# Side-chain replacements in a minibinder against a BrnT family toxin

The target is a BrnT family toxin from an unclassified Martelella.

Target sequence: MKFEWDRAKSQRNQEKHGISFEDACRIFEGPVLTKRDDRFDYGEARFTSIGSIENLLIIVVVHTDRNGRTRLISARRANRRERALFNDAIKRKT

Starting binder sequence: EDFAAFDFDDDADAARAFLRNYDLEIASPYAEELPDGTVAVYYQLRNGDYLLAYYRRRRDGKYYLDFMLYLPKQ

Modelled complex:
Amino acid sequence: MKFEWDRAKSQRNQEKHGISFEDACRIFEGPVLTKRDDRFDYGEARFTSIGSIENLLIIVVVHTDRNGRTRLISARRANRRERALFNDAIKRKT
Amino acid sequence: EDFAAFDFDDDADAARAFLRNYDLEIASPYAEELPDGTVAVYYQLRNGDYLLAYYRRRRDGKYYLDFMLYLPKQ
């Protein structure tokens, strides 16, 4: 998987949420639950992925496809419901 | 089993857009209808891992992507 992002957005995301996109993209190395983000018509398909960093911090990453590259848009810590959803999805398939 | 047996929503091209970010093996995906009527589609990656896509059925009989699950073998 190849990644891209706006460097200024990554810096703002780290200031706001404590998570850089450099760290956030690592969730795709392990188990990931992905849903389509249908909240708006963005003019492109957007996705919300739930995964963990170092098997400790469960985060939610918003991303889109840009010509076969995964463009990161935002990253934040998962809430209780999102963590439960992720853990349940992994458990049911193991 | 028979991926072609299911009528997927072409407008819900979200799965195809997401799949472009994964390095897929060129093979027909395996599909399975679950007891609740959803369809699980298994895409094999070139590294031997699987990406699972879960589709729900709309009222018009077409299937739309609900979520995808990547589980590395290790």
């Amino acid at each position: 998987m190849k990644f891209e992002w706006d460097r200024a957005k990554s810096q703002r995301n780290q200031e706001k949420h404590g998570i850089s996109f450099e760290d956030a993209c690592r969730i795709f190395e392990g188990p990931v639950l992905t849903k389509r983000d249908d909240r708006f018509d963005y003019g492109e398909a957007r996705f919300t992925s739930i995964g963990s960093i170092e098997n400790l911090l469960i985060i939610v990453v918003v991303h889109t496809d840009r010509n076969g590259r995964t463009r990161l848009i935002s990253a934040r810590r998962a809430n209780r419901r999102e963590r439960a959803l992720f853990n349940d999805a992994i458990k049911r398939k193991t | 089993e028979d991926f072609a047996a299911f009528d997927f929503d072409d407008d819900a091209d979200a799965a195809r857009a997401f799949l472009r970010n994964y390095d897929l093996e060129i093979a027909s995906p395996y599909a399975e209808e679950l007891p609740d009527g959803t369809v699980a589609v298994y895409y094999q990656l070139r590294n031997g891992d699987y990406l699972l896509a879960y589709y729900r059925r709309r009222r018009d009989g077409k299937y739309y992507l609900d979520f995808m699950l990547y589980l590395p073998k290790q």

All structures and binding outcomes here are computed predictions, with no measurements behind them.

## The binder's first helix and pairing strand

The first mutant, Phe18Lys, alters a helix residue that rests against target Thr34, Phe47 and His63. It is predicted to bind much more weakly than the starting design, which remains the parent sequence. No reliable bound arrangement emerges, probably because a charged chain substitutes poorly for a partly buried ring.

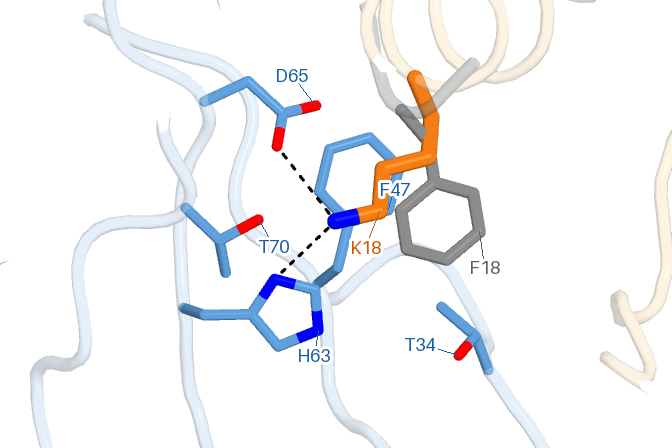
Phe18Lys beside target Thr34, Phe47 and His63, with the old side chain gray, the new one orange and target residues blue. Throughout, dashed lines are the polar contacts of just the one model drawn; the discussion ignores those that don't recur across predictions.

Tyr70Trp enlarges a residue of the binder's fourth strand whose backbone hydrogen-bonds to that of target Val32. The replacement is predicted to destabilize the complex greatly, and the binder's placement becomes uncertain. The bulkier indole may prevent the strands from pairing closely.

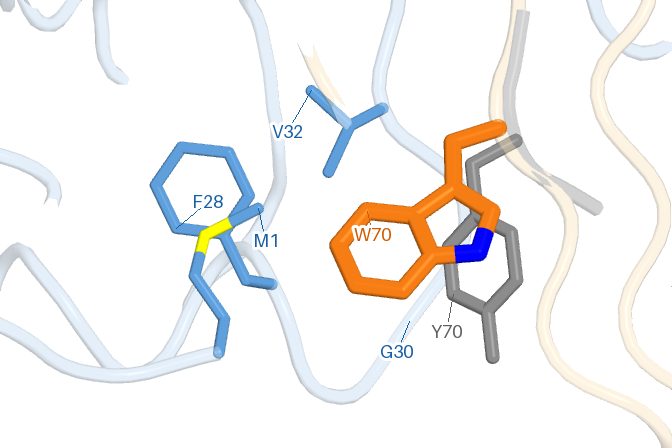
Tyr70Trp with target Met1, Phe28, Gly30 and Val32.

Next door, Leu69Gln changes a side chain lying against target Leu33 and Lys93. Much weaker binding is predicted, with no dependable model of the complex. A polar amide presumably suits neither the target's leucine nor the hydrocarbon stem of its lysine.

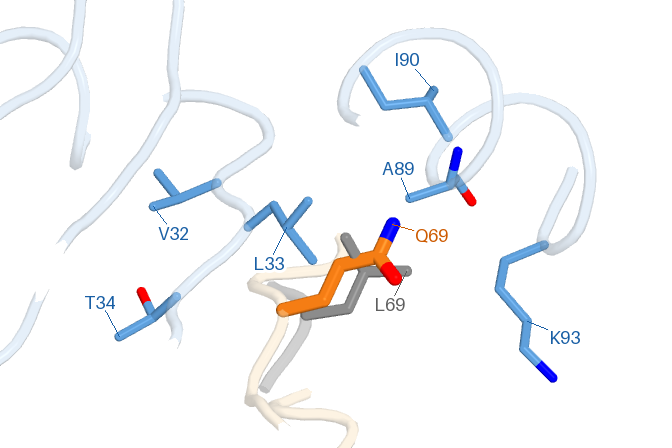
Leu69Gln, superimposed on the parent's pose, near target Leu33, Ala89 and Lys93.

Tyr70Thr puts a small, branched residue at the position paired with target Val32. This mutant is predicted to bind more weakly and cannot be placed reliably. Since both threonine and tryptophan retain the backbone groups needed for pairing, tyrosine's size and shape seem to matter too.

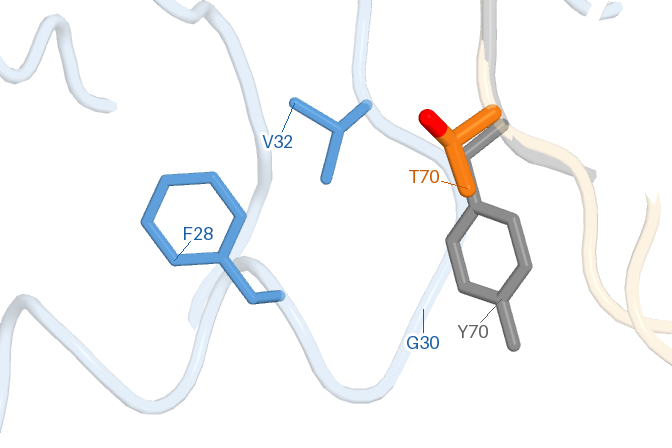
Tyr70Thr with target Phe28, Gly30 and Val32.

## Around target Arg36, Phe47 and Asp65

Leu65Phe changes a fourth-strand residue with no consistent target contact. It is predicted to stabilize the complex, and the mutant becomes the parent sequence. The ring reaches target Thr34, Lys35 and Phe47, plausibly filling space that leucine leaves open. Binder Phe18 shifts from target Thr34 and Phe47 to Met1, binder Ala15 meets target Phe47, and binder Asp11 takes over from Ala14 against target Arg36.

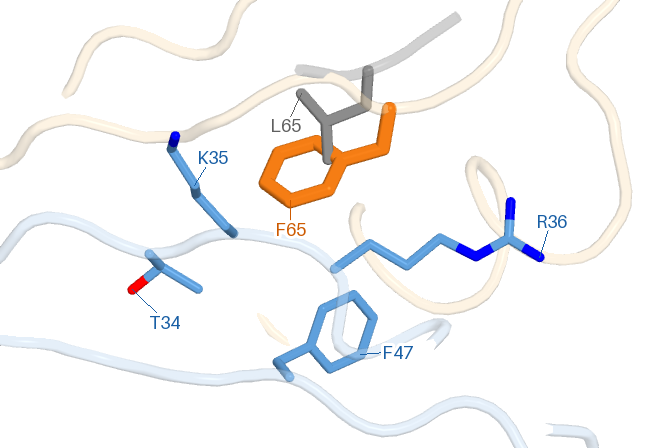
Leu65Phe among target Thr34, Lys35, Arg36 and Phe47.

Asp11Gln, Ala15Arg, Ala17Ser and Pro72Trp come together. In the parent, Asp11 forms a salt bridge with target Arg36, Ala15 touches target Phe47, Ala17 grazes target Asp65, and Pro72 covers target Gly30 and Pro31. The combination is predicted to bind far more weakly and yields no trustworthy docking. Loss of the charge pair or crowding by the larger residues could be responsible.

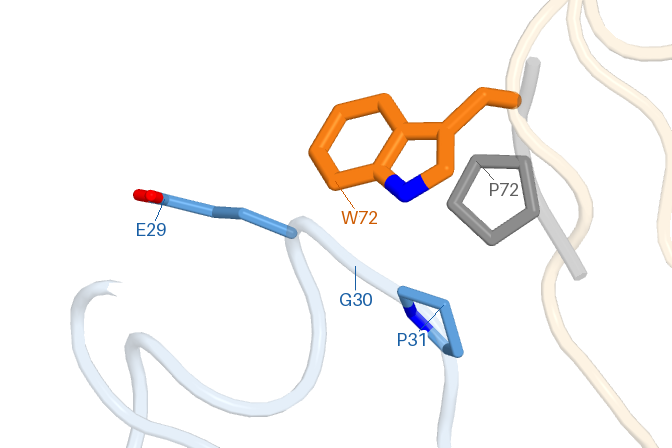
Pro72Trp beside target Glu29, Gly30 and Pro31.

Another mutant combines Ala12Gly, Asn21Gln, Tyr22Lys and Phe67Ala. Ala12 has no regular partner, Asn21 touches target Met1 and Gly68 while hydrogen-bonding to Asp65, Arg69 and Thr70, Tyr22 meets target Met1, and Phe67 meets target Leu33. Tighter binding is predicted, and all four replacements are carried forward.

Gln21 keeps its packing and the bond to target Thr70, Lys22 stays on target Met1, Ala67 meets target Lys35, and Gly12 skims the surface. Binder Asp66 gains backbone pairing with target Arg36, although Asp11 loses its salt bridge, and binder Ala14 displaces Ala15 at target Phe47. Longer strand pairing may explain the gain, but no single replacement can be credited.

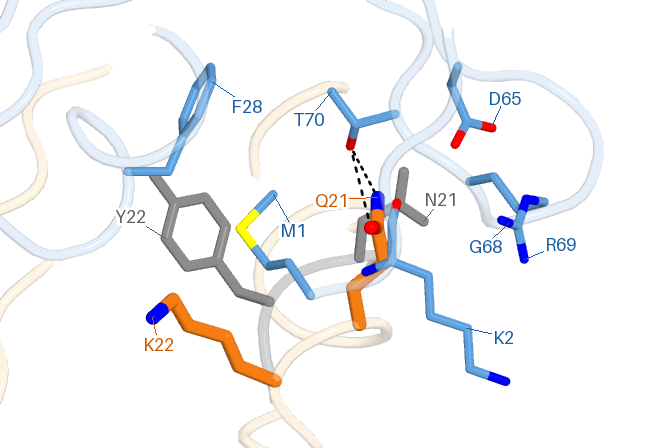
Asn21Gln and Tyr22Lys with target Met1, Asp65, Gly68 and Thr70.

Ala17Lys, Leu52Ile and Phe65Tyr alter, respectively, a residue grazing target Asp65, one without a steady partner, and the ring on target Arg36 and Phe47. Together they are predicted to destabilize the complex severely. Lys17 forms a salt bridge with target Asp65, Ile52 reaches target Lys93, and Tyr65 bonds to the backbone of target Thr34. However, Lys17 takes over Gln21's bond to target Thr70, and binder Lys22 and Leu71 lose packing. The new polar contacts may not repay the cost of shedding water and disturbing existing ones.

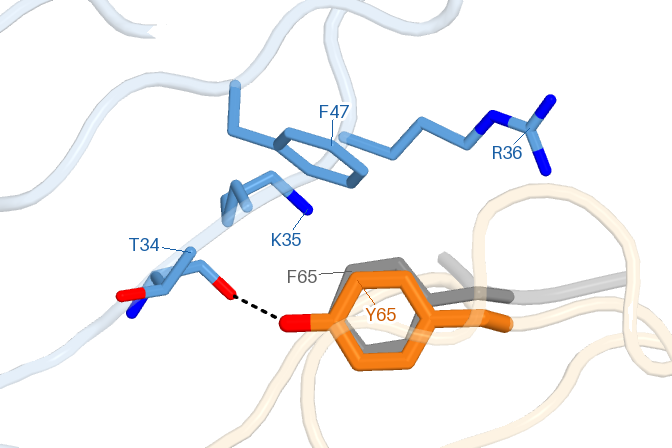
Phe65Tyr among target Thr34, Lys35, Arg36 and Phe47.

Lys22Phe, Leu52Arg and Phe65Ile replace the lysine on target Met1, the same unengaged leucine, and the ring on target Arg36 and Phe47. The mutant is predicted to bind much more weakly. Phe22 still meets target Met1 and Arg52 brushes the target's C-terminal end, but Ile65 makes no lasting contact and binder Asp66 loses its backbone pairing. This suggests, without isolating the effect, that the ring helps secure this end of the strand.

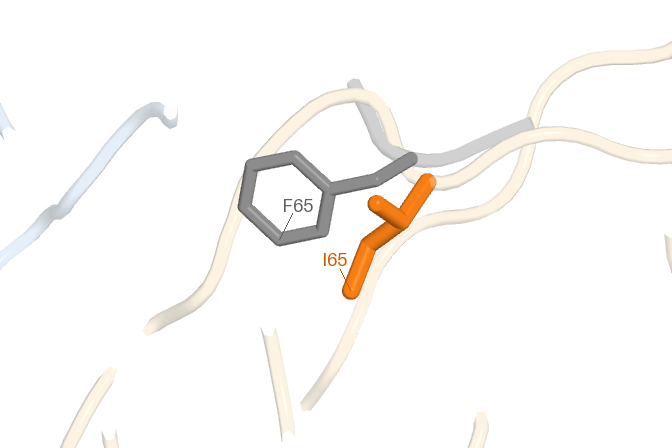
Phe65Ile, with the parent binder superimposed on the mutant's pose.

## The paired strands and their flanks

Ala14His, Asp66Gln, Leu69Met and Pro72Ala span the interface. Ala14 touches target Phe47, Asp66 pairs with target Arg36, Leu69 sits among target Leu33, Ala89 and Lys93, and Pro72 covers target Gly30 and Pro31. A large destabilization is predicted. His14 adds a hydrogen bond to target Asp65 and Gln66 preserves the pairing, but Met69 loses target Lys93, Ala72 loses target Gly30, and Leu71 leaves target Pro31 and Ile90. Looser packing at the binder's C-terminal end is a likely cause.

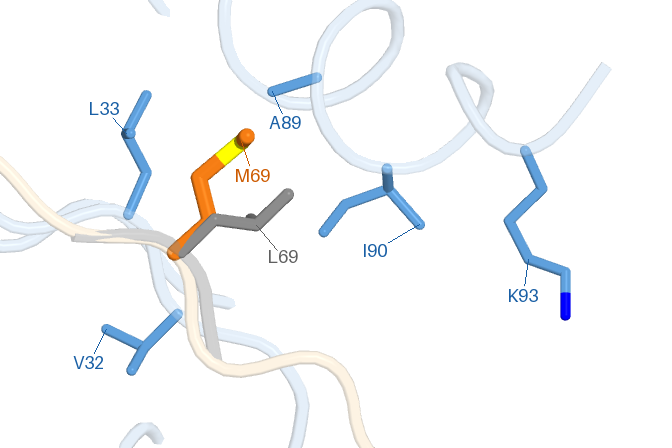
Leu69Met near target Leu33, Ala89 and Lys93.

Asp11Ala and Ala17Arg, at glancing contacts with target Arg36 and Asp65, accompany Gln21Lys and Leu69Thr, which replace the amide bonded to target Thr70 and the leucine on target Leu33. Predicted binding is far weaker, and no convincing complex forms. Neighboring positive charges on the helix and reduced nonpolar surface on the strand could both contribute.

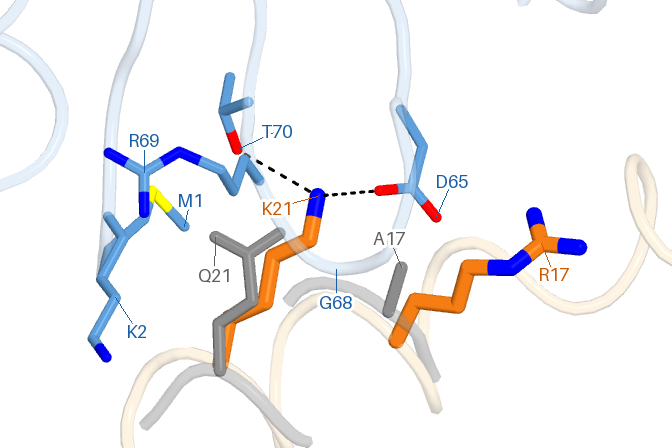
Gln21Lys and Ala17Arg with target Met1, Lys2, Asp65, Arg69 and Thr70.

Leu45Phe affects a binder loop residue with no persistent target contact. It is predicted to weaken binding. The phenylalanine is equally unengaged, and binder Asp11 gains a backbone hydrogen bond to target Arg36, so the contacts do not explain the result.

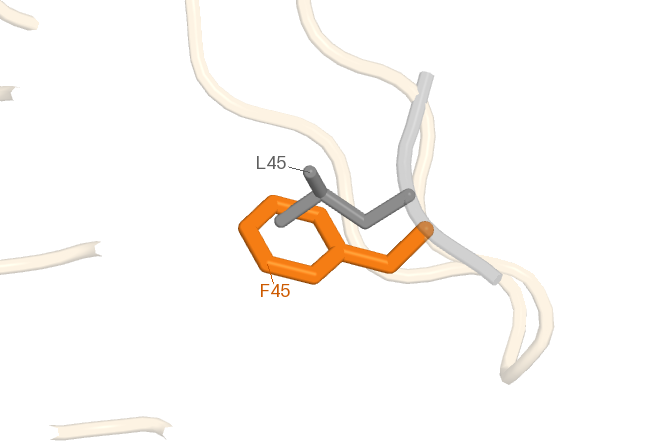
Leu45Phe, with no target residue near enough to be drawn.

Ala14Val, Met68Gln, Tyr70Phe and Leu71Phe are tested jointly. Ala14 touches target Phe47, Met68 and Tyr70 pair with and lean on target Thr34 and Val32, and Leu71 contacts target Pro31, Ile90 and Lys93. The set is predicted to destabilize the complex strongly. Val14 and Phe71 keep their partners, but Gln68 and Phe70 retain only backbone bonds, and binder Gln21 and Lys22 leave target Met1. Strand pairing apparently needs support from side-chain packing.

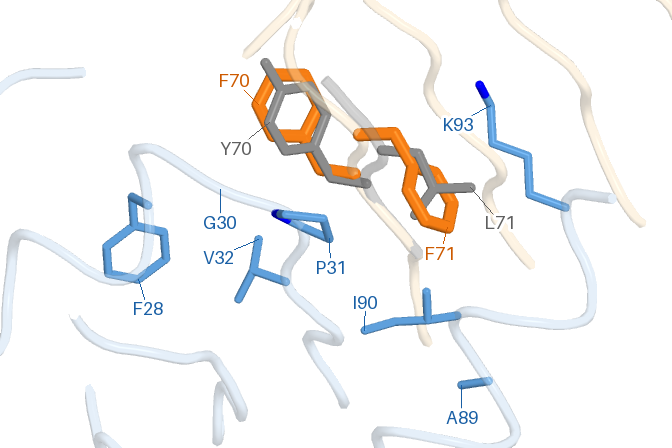
Tyr70Phe and Leu71Phe with target Gly30, Pro31, Val32, Ile90 and Lys93.

Tyr64Asp, Phe65Tyr, Met68Gln and Leu69Ala all lie in the fourth strand, where the original residues respectively graze target Arg36 and Asp38, cover Arg36 and Phe47, rest on Thr34, and meet Leu33, Ala89 and Lys93. This mutant is predicted to bind far more weakly, with its position unresolved. Removing so much nonpolar surface probably undermines the strand's fit.

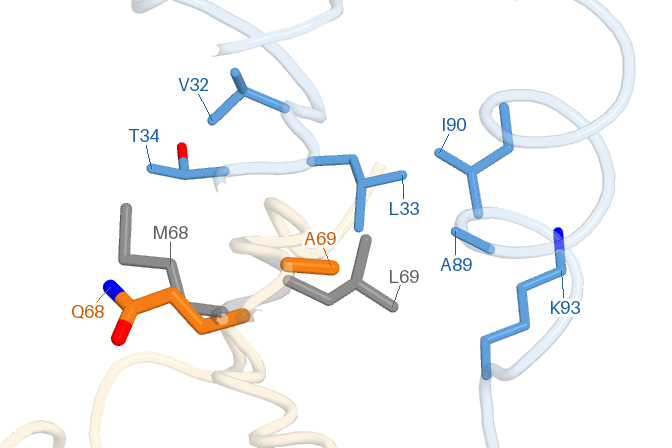
Leu69Ala and Met68Gln near target Leu33, Thr34, Ala89 and Lys93.

## The polar rim and neighboring positions

Phe3Tyr and Asp10Glu change loop residues without regular target partners, while Ala17Asn changes the alanine grazing target Asp65. The mutant is predicted to bind more tightly and becomes the parent sequence. Asn17 lies against target Asp65 and hydrogen-bonds to it, and binder Asp11 regains its salt bridge with target Arg36, although binder Arg58 also approaches that positive charge. Tyr3 and Glu10 remain unengaged, so Asn17 offers the most direct explanation, though it is not tested alone.

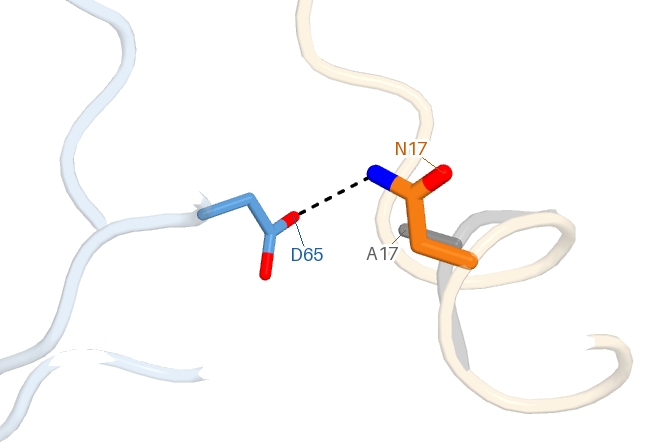
Ala17Asn beside target Asp65.

In the mutant carrying Gly12Ala, Arg58Tyr and Leu69Val, the original glycine skims target Arg36, Ala45 and Phe47, the arginine bridges to target Asp38, and the leucine touches target Leu33 and Ala89. The prediction is a less stable complex. Ala12 makes only glancing contacts, Tyr58 disengages, and Val69 keeps only target Ala89. Salt bridges to target Lys35, Arg36 and Asp38 disappear, and these losses probably outweigh relief of the repulsion between arginines.

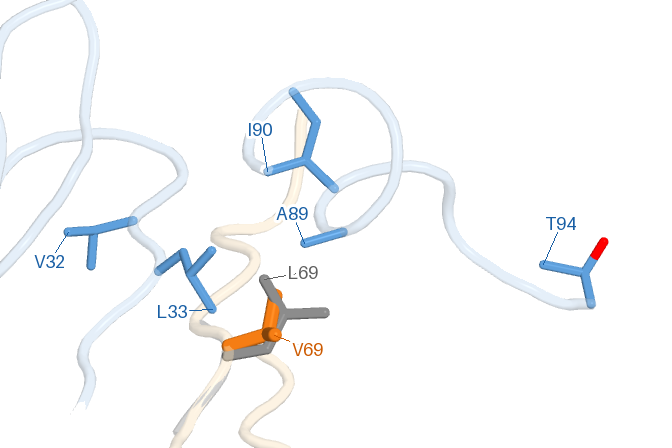
Leu69Val near target Leu33, Ala89 and Ile90.

Lys22Arg replaces a helix residue that touches target Met1 and hydrogen-bonds to the backbone of target Phe28. It is predicted to destabilize the complex and is not retained. Arginine makes the same contacts, which leaves the difference unexplained.

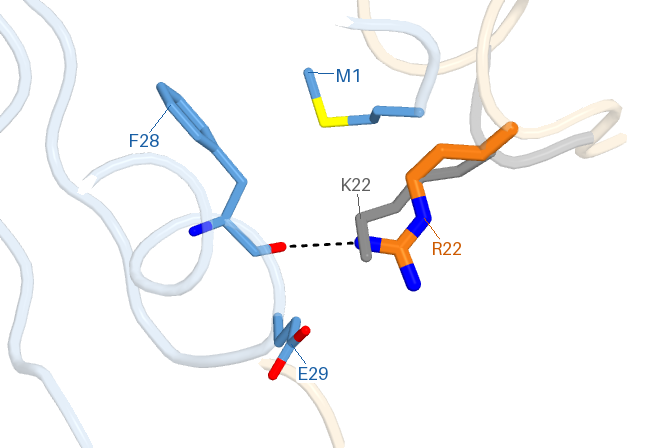
Lys22Arg with target Met1, Phe28 and Glu29.

## The interface as a whole

The best design carries Phe3Tyr, Asp10Glu, Ala12Gly, Ala17Asn, Asn21Gln, Tyr22Lys, Leu65Phe and Phe67Ala. It is predicted to bind much more tightly than the starting design, through a confidently modelled interface.

Its sequence is: EDYAAFDFDEDGDAARNFLRQKDLEIASPYAEELPDGTVAVYYQLRNGDYLLAYYRRRRDGKYYFDAMLYLPKQ

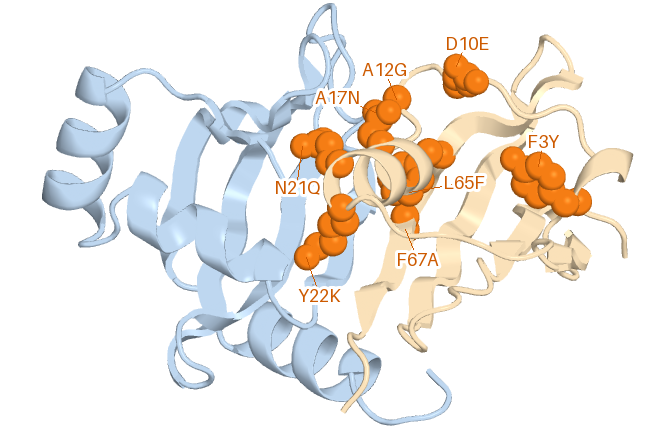
The whole final complex, with the target pale blue, the binder pale orange and side chains differing from the start as orange spheres.

The predictions favor a binder strand whose residues 66, 68 and 70 pair with target Arg36, Thr34 and Val32, supported by well-fitted, largely nonpolar side chains. Single replacements support phenylalanine at binder position 65 against target Phe47, leucine at 69 against target Leu33, tyrosine at 70, and phenylalanine at helix position 18. Binder Met68, Leu71 and Pro72 extend the packing, though they are tested only in combinations.

Around this core, the favored combinations have small binder residues at 12, 14 and 67, neutral amides at 17 and 21 facing target Asp65 and Thr70, and lysine at 22 against target Met1. Binder Asp11, Asp66 and Arg58 complement target Arg36, Lys35 and Asp38.

The predictions disfavor shrinking the strand's main packing residues or making them more polar, placing tryptophan at 70, and, mostly on the evidence of combined replacements, adding positive charge at 17, 18 or 21. Extra hydrogen bonds or salt bridges are not expected to help when they come at the expense of existing packing.